User: My target is bacterial molybdopterin synthase catalytic subunit 1: MANVVAEGAYPYCRLTDQPLSVDEVLAAVSGPEQGGIVIFVGNVRDHNAGHDVTRLFYEAYPPMVIRTLMSIIGRCEDKAEGVRVAVAHRTGELQIGDAAVVIGASAPHRAEAFDAARMCIELLKQEVPIWKKEFSSTGAEWVGDRP

My starting minibinder is: MDLKRIKKAEKLIKKYKKQFAKVAAKMRKAIARLRAGTQSDKEDERDEALVMKLKKKAVKIEAKIMAALAELEEAKQ

Here is the predicted structure of the unmutated complex.
């Protein structure tokens, strides 16, 4: 059964246990004045902490995560005129190669789109209270966002 | 290859991973209380603040782990 745990109509902000859609994120930041669009896909990788990672589990408290994501999007959009930002984040169990997060950032010109995408990625890493548990041949442990 | 640097970096990584595990455990308990939905609004506000505080702490510890991993890789060259 497909579940959308939390969502907003605008800006596009999703927390879901279902596969993420790059096309939905792209559409959410597209527009006739958006000459530059940047898409970032954060995938689950098998290189982590010297162990064979087999799967991940993302745990979240959705009301808090959605509020944090909406705040991040707003701050990124406020940095320059015409910036649009969209975020989708996955919860629950993920396999190697699955997209954990998709970020879209657009602007009239490419420089501002790149800046907004970078800012959004960094703020997500710093502020979003989603925790991952990695499963490997040696066991399972809760880890941070990056290897 | 610098064996003293390797051993030092490995000790730091182990130390910081242990610290991270403690923060993660506290964060997990706070999240569990929030998800259970059995607390007052004030208790939920305190737990949300605690989760954000623990997130900031976890980010700092993770940065130290990443720095120690980079040192380990350099020391092996």

How does it sit on the target?

Reply: It uses two helices. On the first, Phe20, Ala24 and Met27 gather around the target's Trp131, while Arg28 meets target Trp142. On the second, Glu48, Val51 and Met52 cover target Met64, and Lys55 and Glu62 hydrogen-bond to the target's backbone. All structures and outcomes here are computed, and none is confirmed by experiment.

User: Call the best design so far the template, beginning with this one. What happens to binding if we go with Ala24 to Ser, Met27 to Arg and Arg28 to Val?

Reply: Predicted binding gets much weaker, so the template stays. The original side chains cover the target's Pro129, Trp131 and Trp142, but this design cannot be placed reliably. Putting a hydroxyl and a charge against that largely nonpolar patch may be costly, though no single change can be blamed.

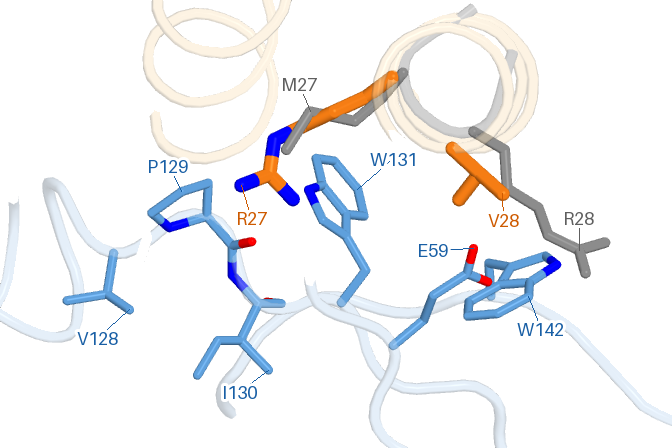
Arg28 to Val and Met27 to Arg, overlaid on the template's pose near target Pro129, Trp131 and Trp142, with old side chains gray, new ones orange and target residues blue. Dashes in these pictures mark polar contacts in a single prediction; the discussion ignores those that don't recur across predictions.

User: What's the binding outcome of Glu62 to Asn?

Reply: A predicted improvement. Like glutamate, asparagine rests against target Gly144 and hydrogen-bonds to the backbone of target Asp145, so the gain may come from removing a negative charge near that aspartate. Elsewhere, binder Lys17 gains a salt bridge to target Glu141, and binder Arg35 reaches target Tyr61. Asn62 joins the template.

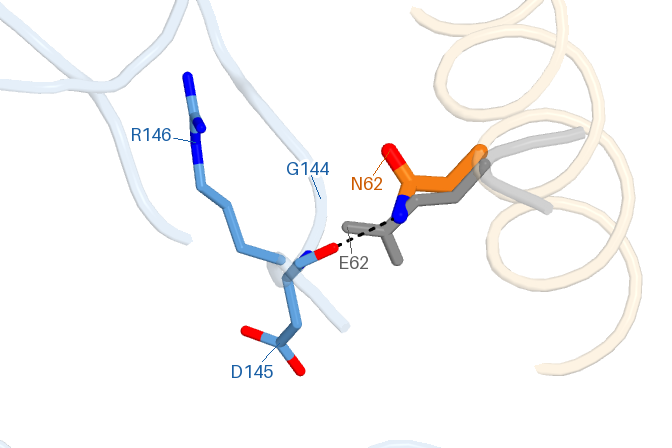
Glu62 to Asn beside target Gly144, Asp145 and Arg146.

User: Can you tell me whether combining Phe20 to Leu, Ile31 to Asn and Val51 to Glu improves or worsens binding?

Reply: It worsens predicted binding sharply, and the changes are dropped. In the template, Phe20 lies against the target's Trp131 and Trp142 through Gly144, Ile31 grazes its Tyr61 and Trp131, and Val51 meets its Met64 and Pro129. No dependable arrangement emerges afterward, perhaps because nonpolar contact is weakened on both helices at once.

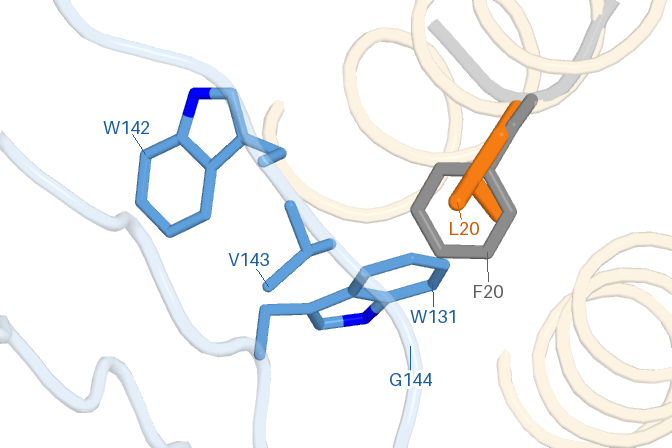
Phe20 to Leu, overlaid on the template's pose near target Trp131, Trp142, Val143 and Gly144.

User: Is Glu48 to Lys expected to increase affinity for the target?

Reply: No; a large decrease is expected. Glu48 lies against target Met64 and forms a salt bridge with target Arg67. With lysine, the binder's placement becomes uncertain. Reversing the charge probably turns attraction to that arginine into repulsion, and the template keeps Glu48.

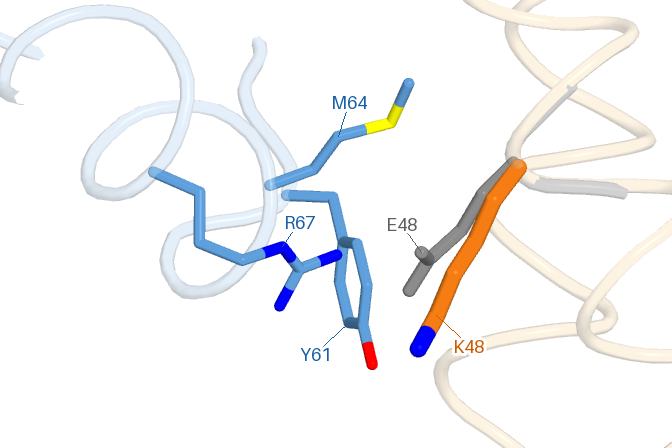
Glu48 to Lys, overlaid on the template's pose near target Tyr61, Met64 and Arg67.

User: Is binding worse or better with Ile31 to Val, Arg35 to Lys and Leu69 to Tyr?

Reply: Better, by prediction, and all three enter the template. Val31 settles against target Tyr61, which isoleucine only brushes. Lys35 keeps arginine's contact with that ring and its hydrogen bond to the backbone of target Ala60. Position 69 makes no lasting contact either way. A closer fit at position 31 is a plausible cause, but it is not tested alone.

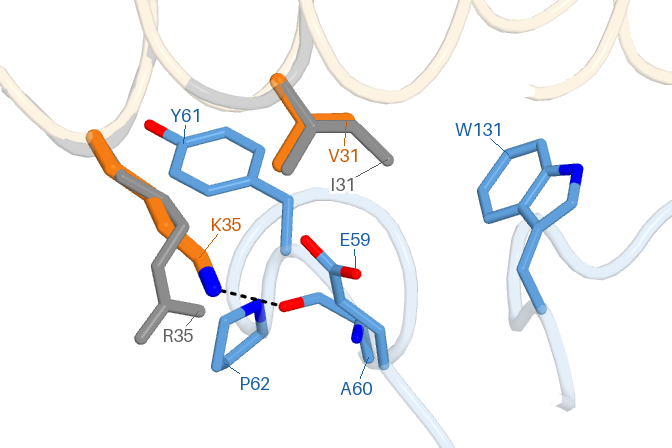
Arg35 to Lys and Ile31 to Val near target Ala60, Tyr61 and Trp131.

User: What happens to binding if we go with Met27 to Glu?

Reply: Nothing really; predicted binding is roughly unchanged. Glutamate keeps methionine's contact with target Trp131 and adds a hydrogen bond to it, but also brings a negative charge close to target Glu59. The two effects may cancel. Met27 stays.

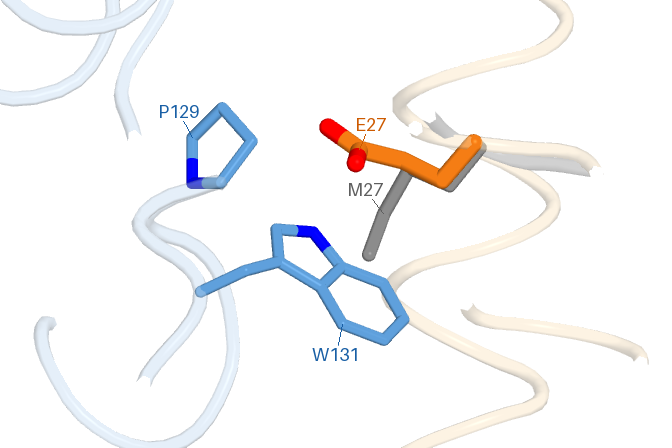
Met27 to Glu beside target Pro129 and Trp131.

User: What's the binding outcome of Phe20 to Leu alone?

Reply: A predicted reduction, so Phe20 remains. Its ring spans the target's Trp142, Val143 and Gly144, whereas leucine reaches only Val143. Binder Lys17 also ends up near the like charge of target Arg146. Losing coverage with nothing to make up for it probably contributes.

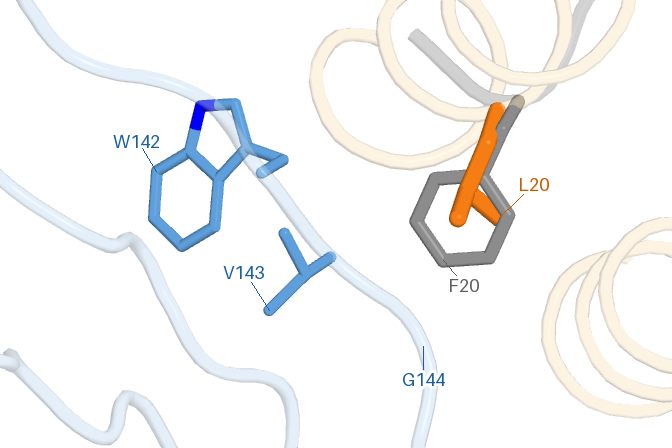
Phe20 to Leu beside target Trp142, Val143 and Gly144.

User: Can you tell me whether Lys35 to Leu improves or worsens binding?

Reply: It worsens it in the prediction, and Lys35 is kept. Leucine still touches target Tyr61, but its side chain cannot hydrogen-bond to the backbone of target Ala60. Binder Arg28 and Val31 gain contact with target Trp131 without making up the difference. This spot seems to suit a long, positively charged side chain.

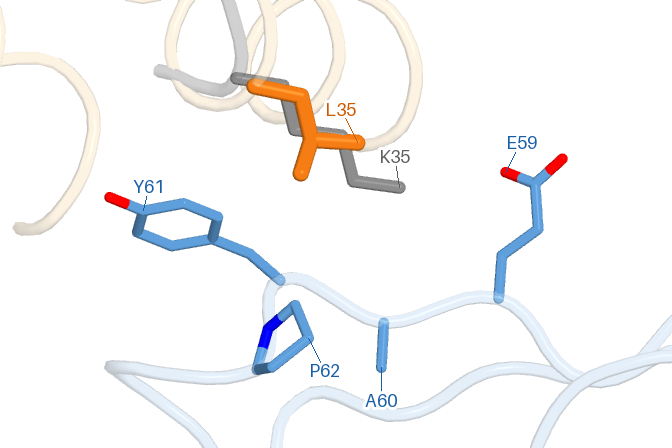
Lys35 to Leu near target Glu59, Ala60 and Tyr61.

User: Are Arg28 to Ala, Met52 to Ala and Val59 to Leu together expected to increase affinity?

Reply: No; a steep decrease is expected, and the template stands. Arg28 pairs with target Glu59 and leans on target Trp142, Met52 lies across target Met64 and Pro129, and binder Val59 touches target Gln126. The new design has no trustworthy bound structure. Trimming two long side chains likely removes useful packing, though the leucine could also contribute.

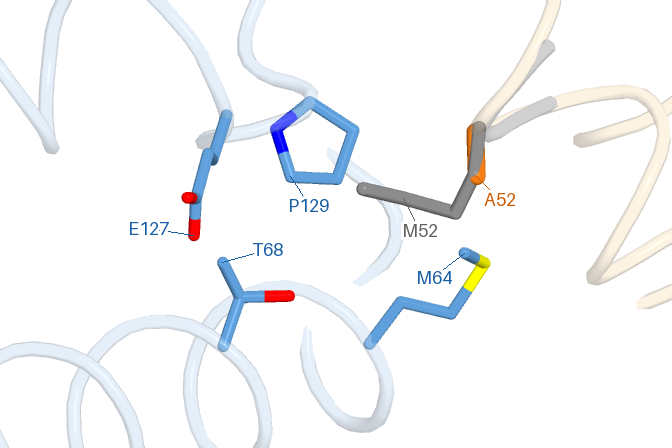
Met52 to Ala, overlaid on the template's pose near target Met64, Thr68, Glu127 and Pro129.

User: Is binding worse or better with Lys55 to His?

Reply: Worse, as modelled, so Lys55 stays. Lysine hydrogen-bonds to the target backbone at Lys125 and Val128. Histidine bonds at the target's Gln126 and Val128 and touches its Pro129, while binder Val59 loses contact with target Gln126. A flexible, charged amine may suit these backbone oxygens better than a short, rigid ring.

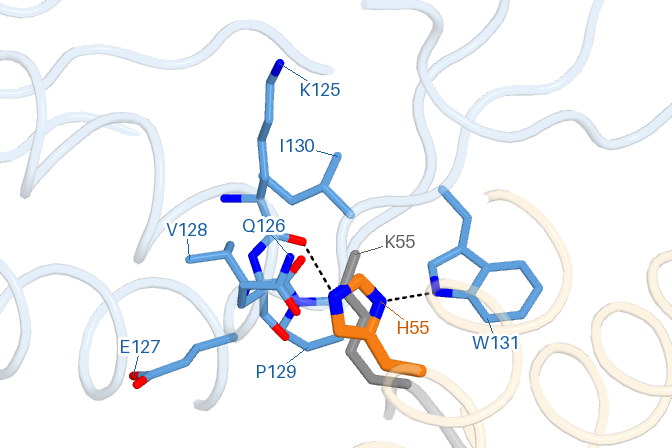
Lys55 to His beside the target stretch from Lys125 to Trp131.

User: What happens to binding if we go with Phe20 to Asn, Met27 to Tyr and Asn62 to Thr?

Reply: Very little in the prediction, so the template is unchanged. Asn20 gives up the phenylalanine's contacts. Tyr27 stays on target Trp131 and adds hydrogen bonds to the target backbone at Glu59 and Pro129. Thr62 touches target Asp145 without the former hydrogen bond, while binder Lys55 gains one to the backbone of target Gly144. The gains may offset the losses.

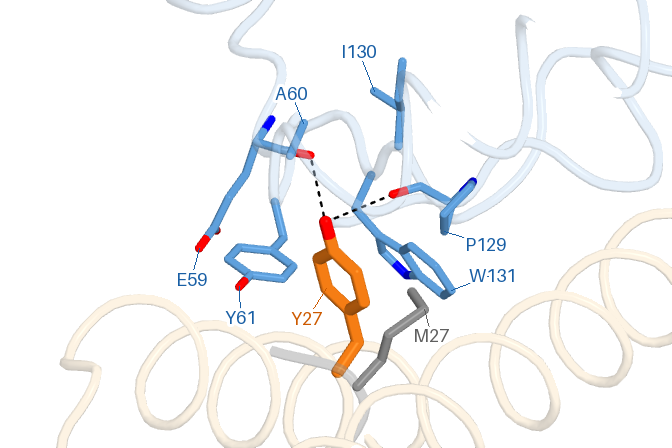
Met27 to Tyr near target Glu59, Pro129 and Trp131.

User: What's the binding outcome of Phe20 to Glu, Lys35 to Phe and Asn62 to Gln?

Reply: A large predicted reduction, and none is kept. The binder's position is too uncertain to read new contacts. Glu20 puts a charge where a ring covers target Trp142 through Gly144, Phe35 lacks the amine that bonds to target Ala60, and Gln62 lengthens the side chain that reaches target Asp145. Any of these could matter.

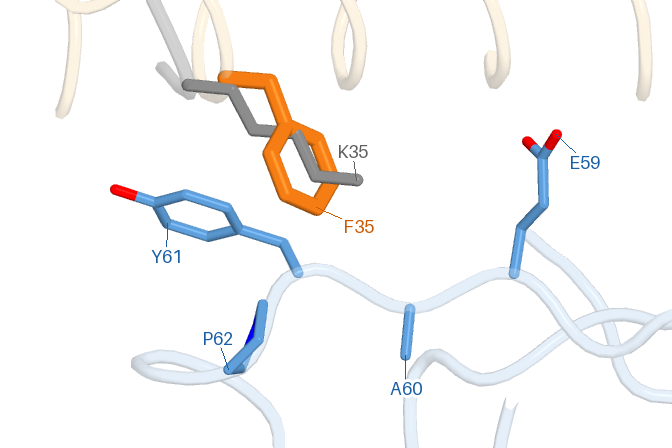
Lys35 to Phe near target Glu59, Ala60 and Tyr61.

User: Can you tell me whether Ala24 to Ile improves or worsens binding?

Reply: It improves predicted binding, and Ile24 joins the template. Alanine touches only the target's Trp142, whereas isoleucine also reaches its Trp131, as binder Arg28 and Val31 now do. Fuller nonpolar packing on the tryptophans appears to outweigh the loss of the hydrogen bond from binder Lys35 to target Ala60.

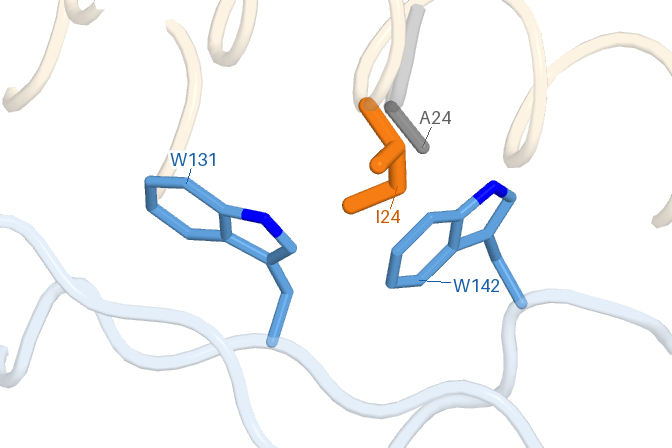
Ala24 to Ile beside target Trp131 and Trp142.

User: Are Lys17 to Arg, Ile24 to Met and Asn62 to His expected to increase affinity?

Reply: No; a large decrease is expected, so the template holds. Arg17 keeps the salt bridge to target Glu141 but no longer packs against it, and Met24 still meets both target tryptophans. His62 moves the backbone hydrogen bond from the target's Asp145 to its Gly144. These modest shifts do not explain so large a drop.

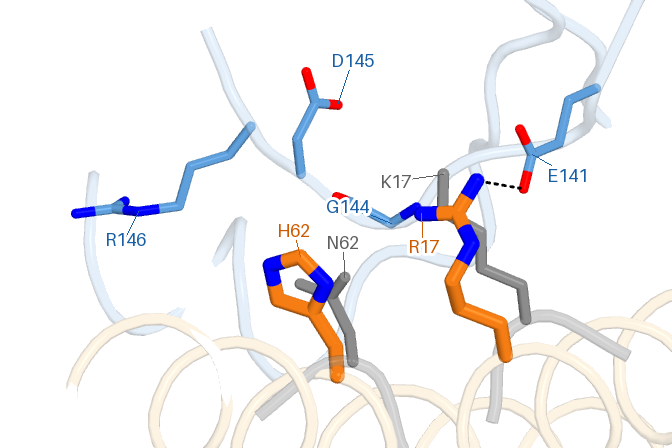
Asn62 to His and Lys17 to Arg near target Glu141, Gly144 and Asp145.

User: Is binding worse or better with Phe20 to Tyr, Asp41 to Glu and Ala67 to Lys?

Reply: Neither; it is predicted to be about the same, and none carries forward. Tyrosine covers the same target residues as phenylalanine and adds a hydrogen bond to the backbone of target Val143. Binder positions 41 and 67 have no consistent contact with the target before or after.

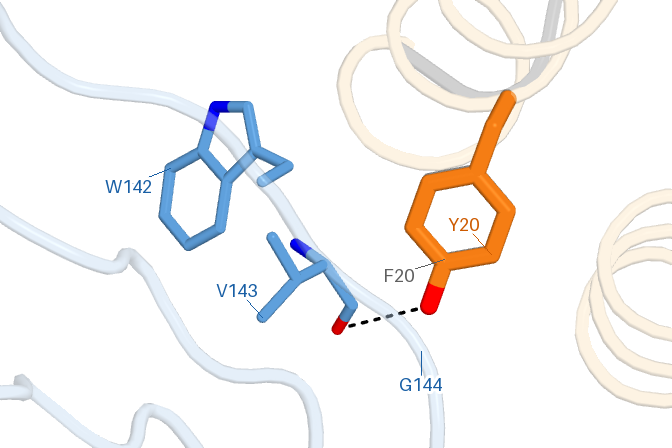
Phe20 to Tyr beside target Trp142, Val143 and Gly144.

User: What happens to binding if we go with Asp44 to Asn?

Reply: No meaningful shift is predicted. Neither side chain engages the target in a sustained way, which probably explains why removing the charge matters little. Asp44 stays.

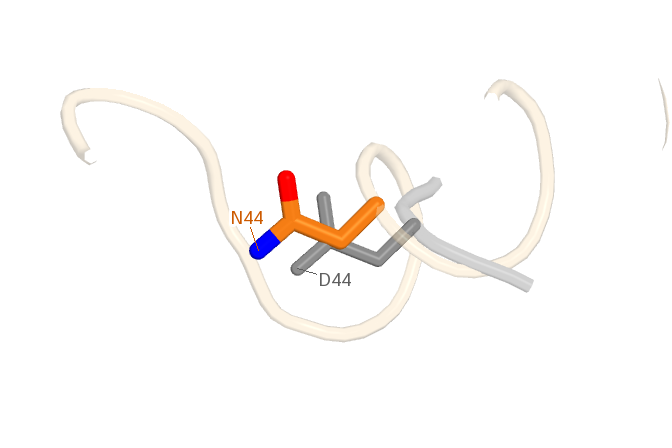
Asp44 to Asn, with no target residue close enough to be drawn.

User: Which design comes out best overall?

Reply: The one carrying Ala24 to Ile, Ile31 to Val, Arg35 to Lys, Glu62 to Asn and Leu69 to Tyr. It is predicted to bind far better than the start, with a confidently modelled interface.

Its sequence is: MDLKRIKKAEKLIKKYKKQFAKVIAKMRKAVARLKAGTQSDKEDERDEALVMKLKKKAVKINAKIMAAYAELEEAKQ

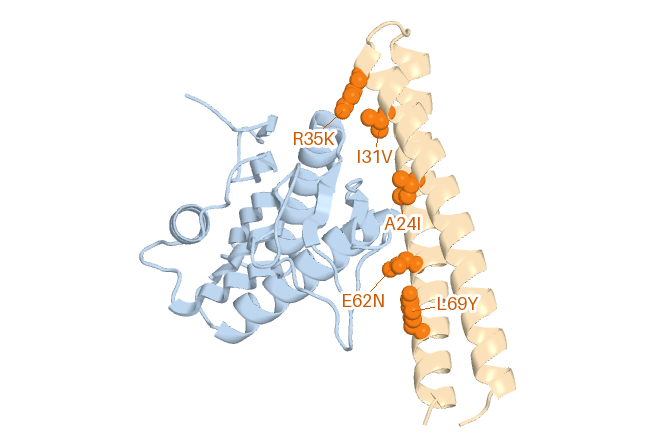
The whole final complex, with the target pale blue, the binder pale orange and side chains that differ from the start as orange spheres.

User: What does this target want from a binder?

Reply: On the first helix, the predictions favor nonpolar cover for the target's Trp131 and Trp142: an aromatic ring at binder position 20, isoleucine at 24 and methionine at 27, although 27 tolerates alternatives. Around these, Val31, Leu34 and Lys35 meet target Tyr61, while Lys17 and Arg28 supply positive partners for the target's Glu141 and Glu59.

On the second helix, they favor an acid at 48 facing target Arg67, nonpolar Val51 and Met52 over target Met64, lysine at 55 for backbone hydrogen bonds, and a small neutral amide at 62 beside target Asp145.

They argue against a positive charge at 48, leucine at 20 or 35, and histidine at 55. Combinations that shrink several packing side chains or make them polar also tend to fare poorly, though the share of each change remains uncertain.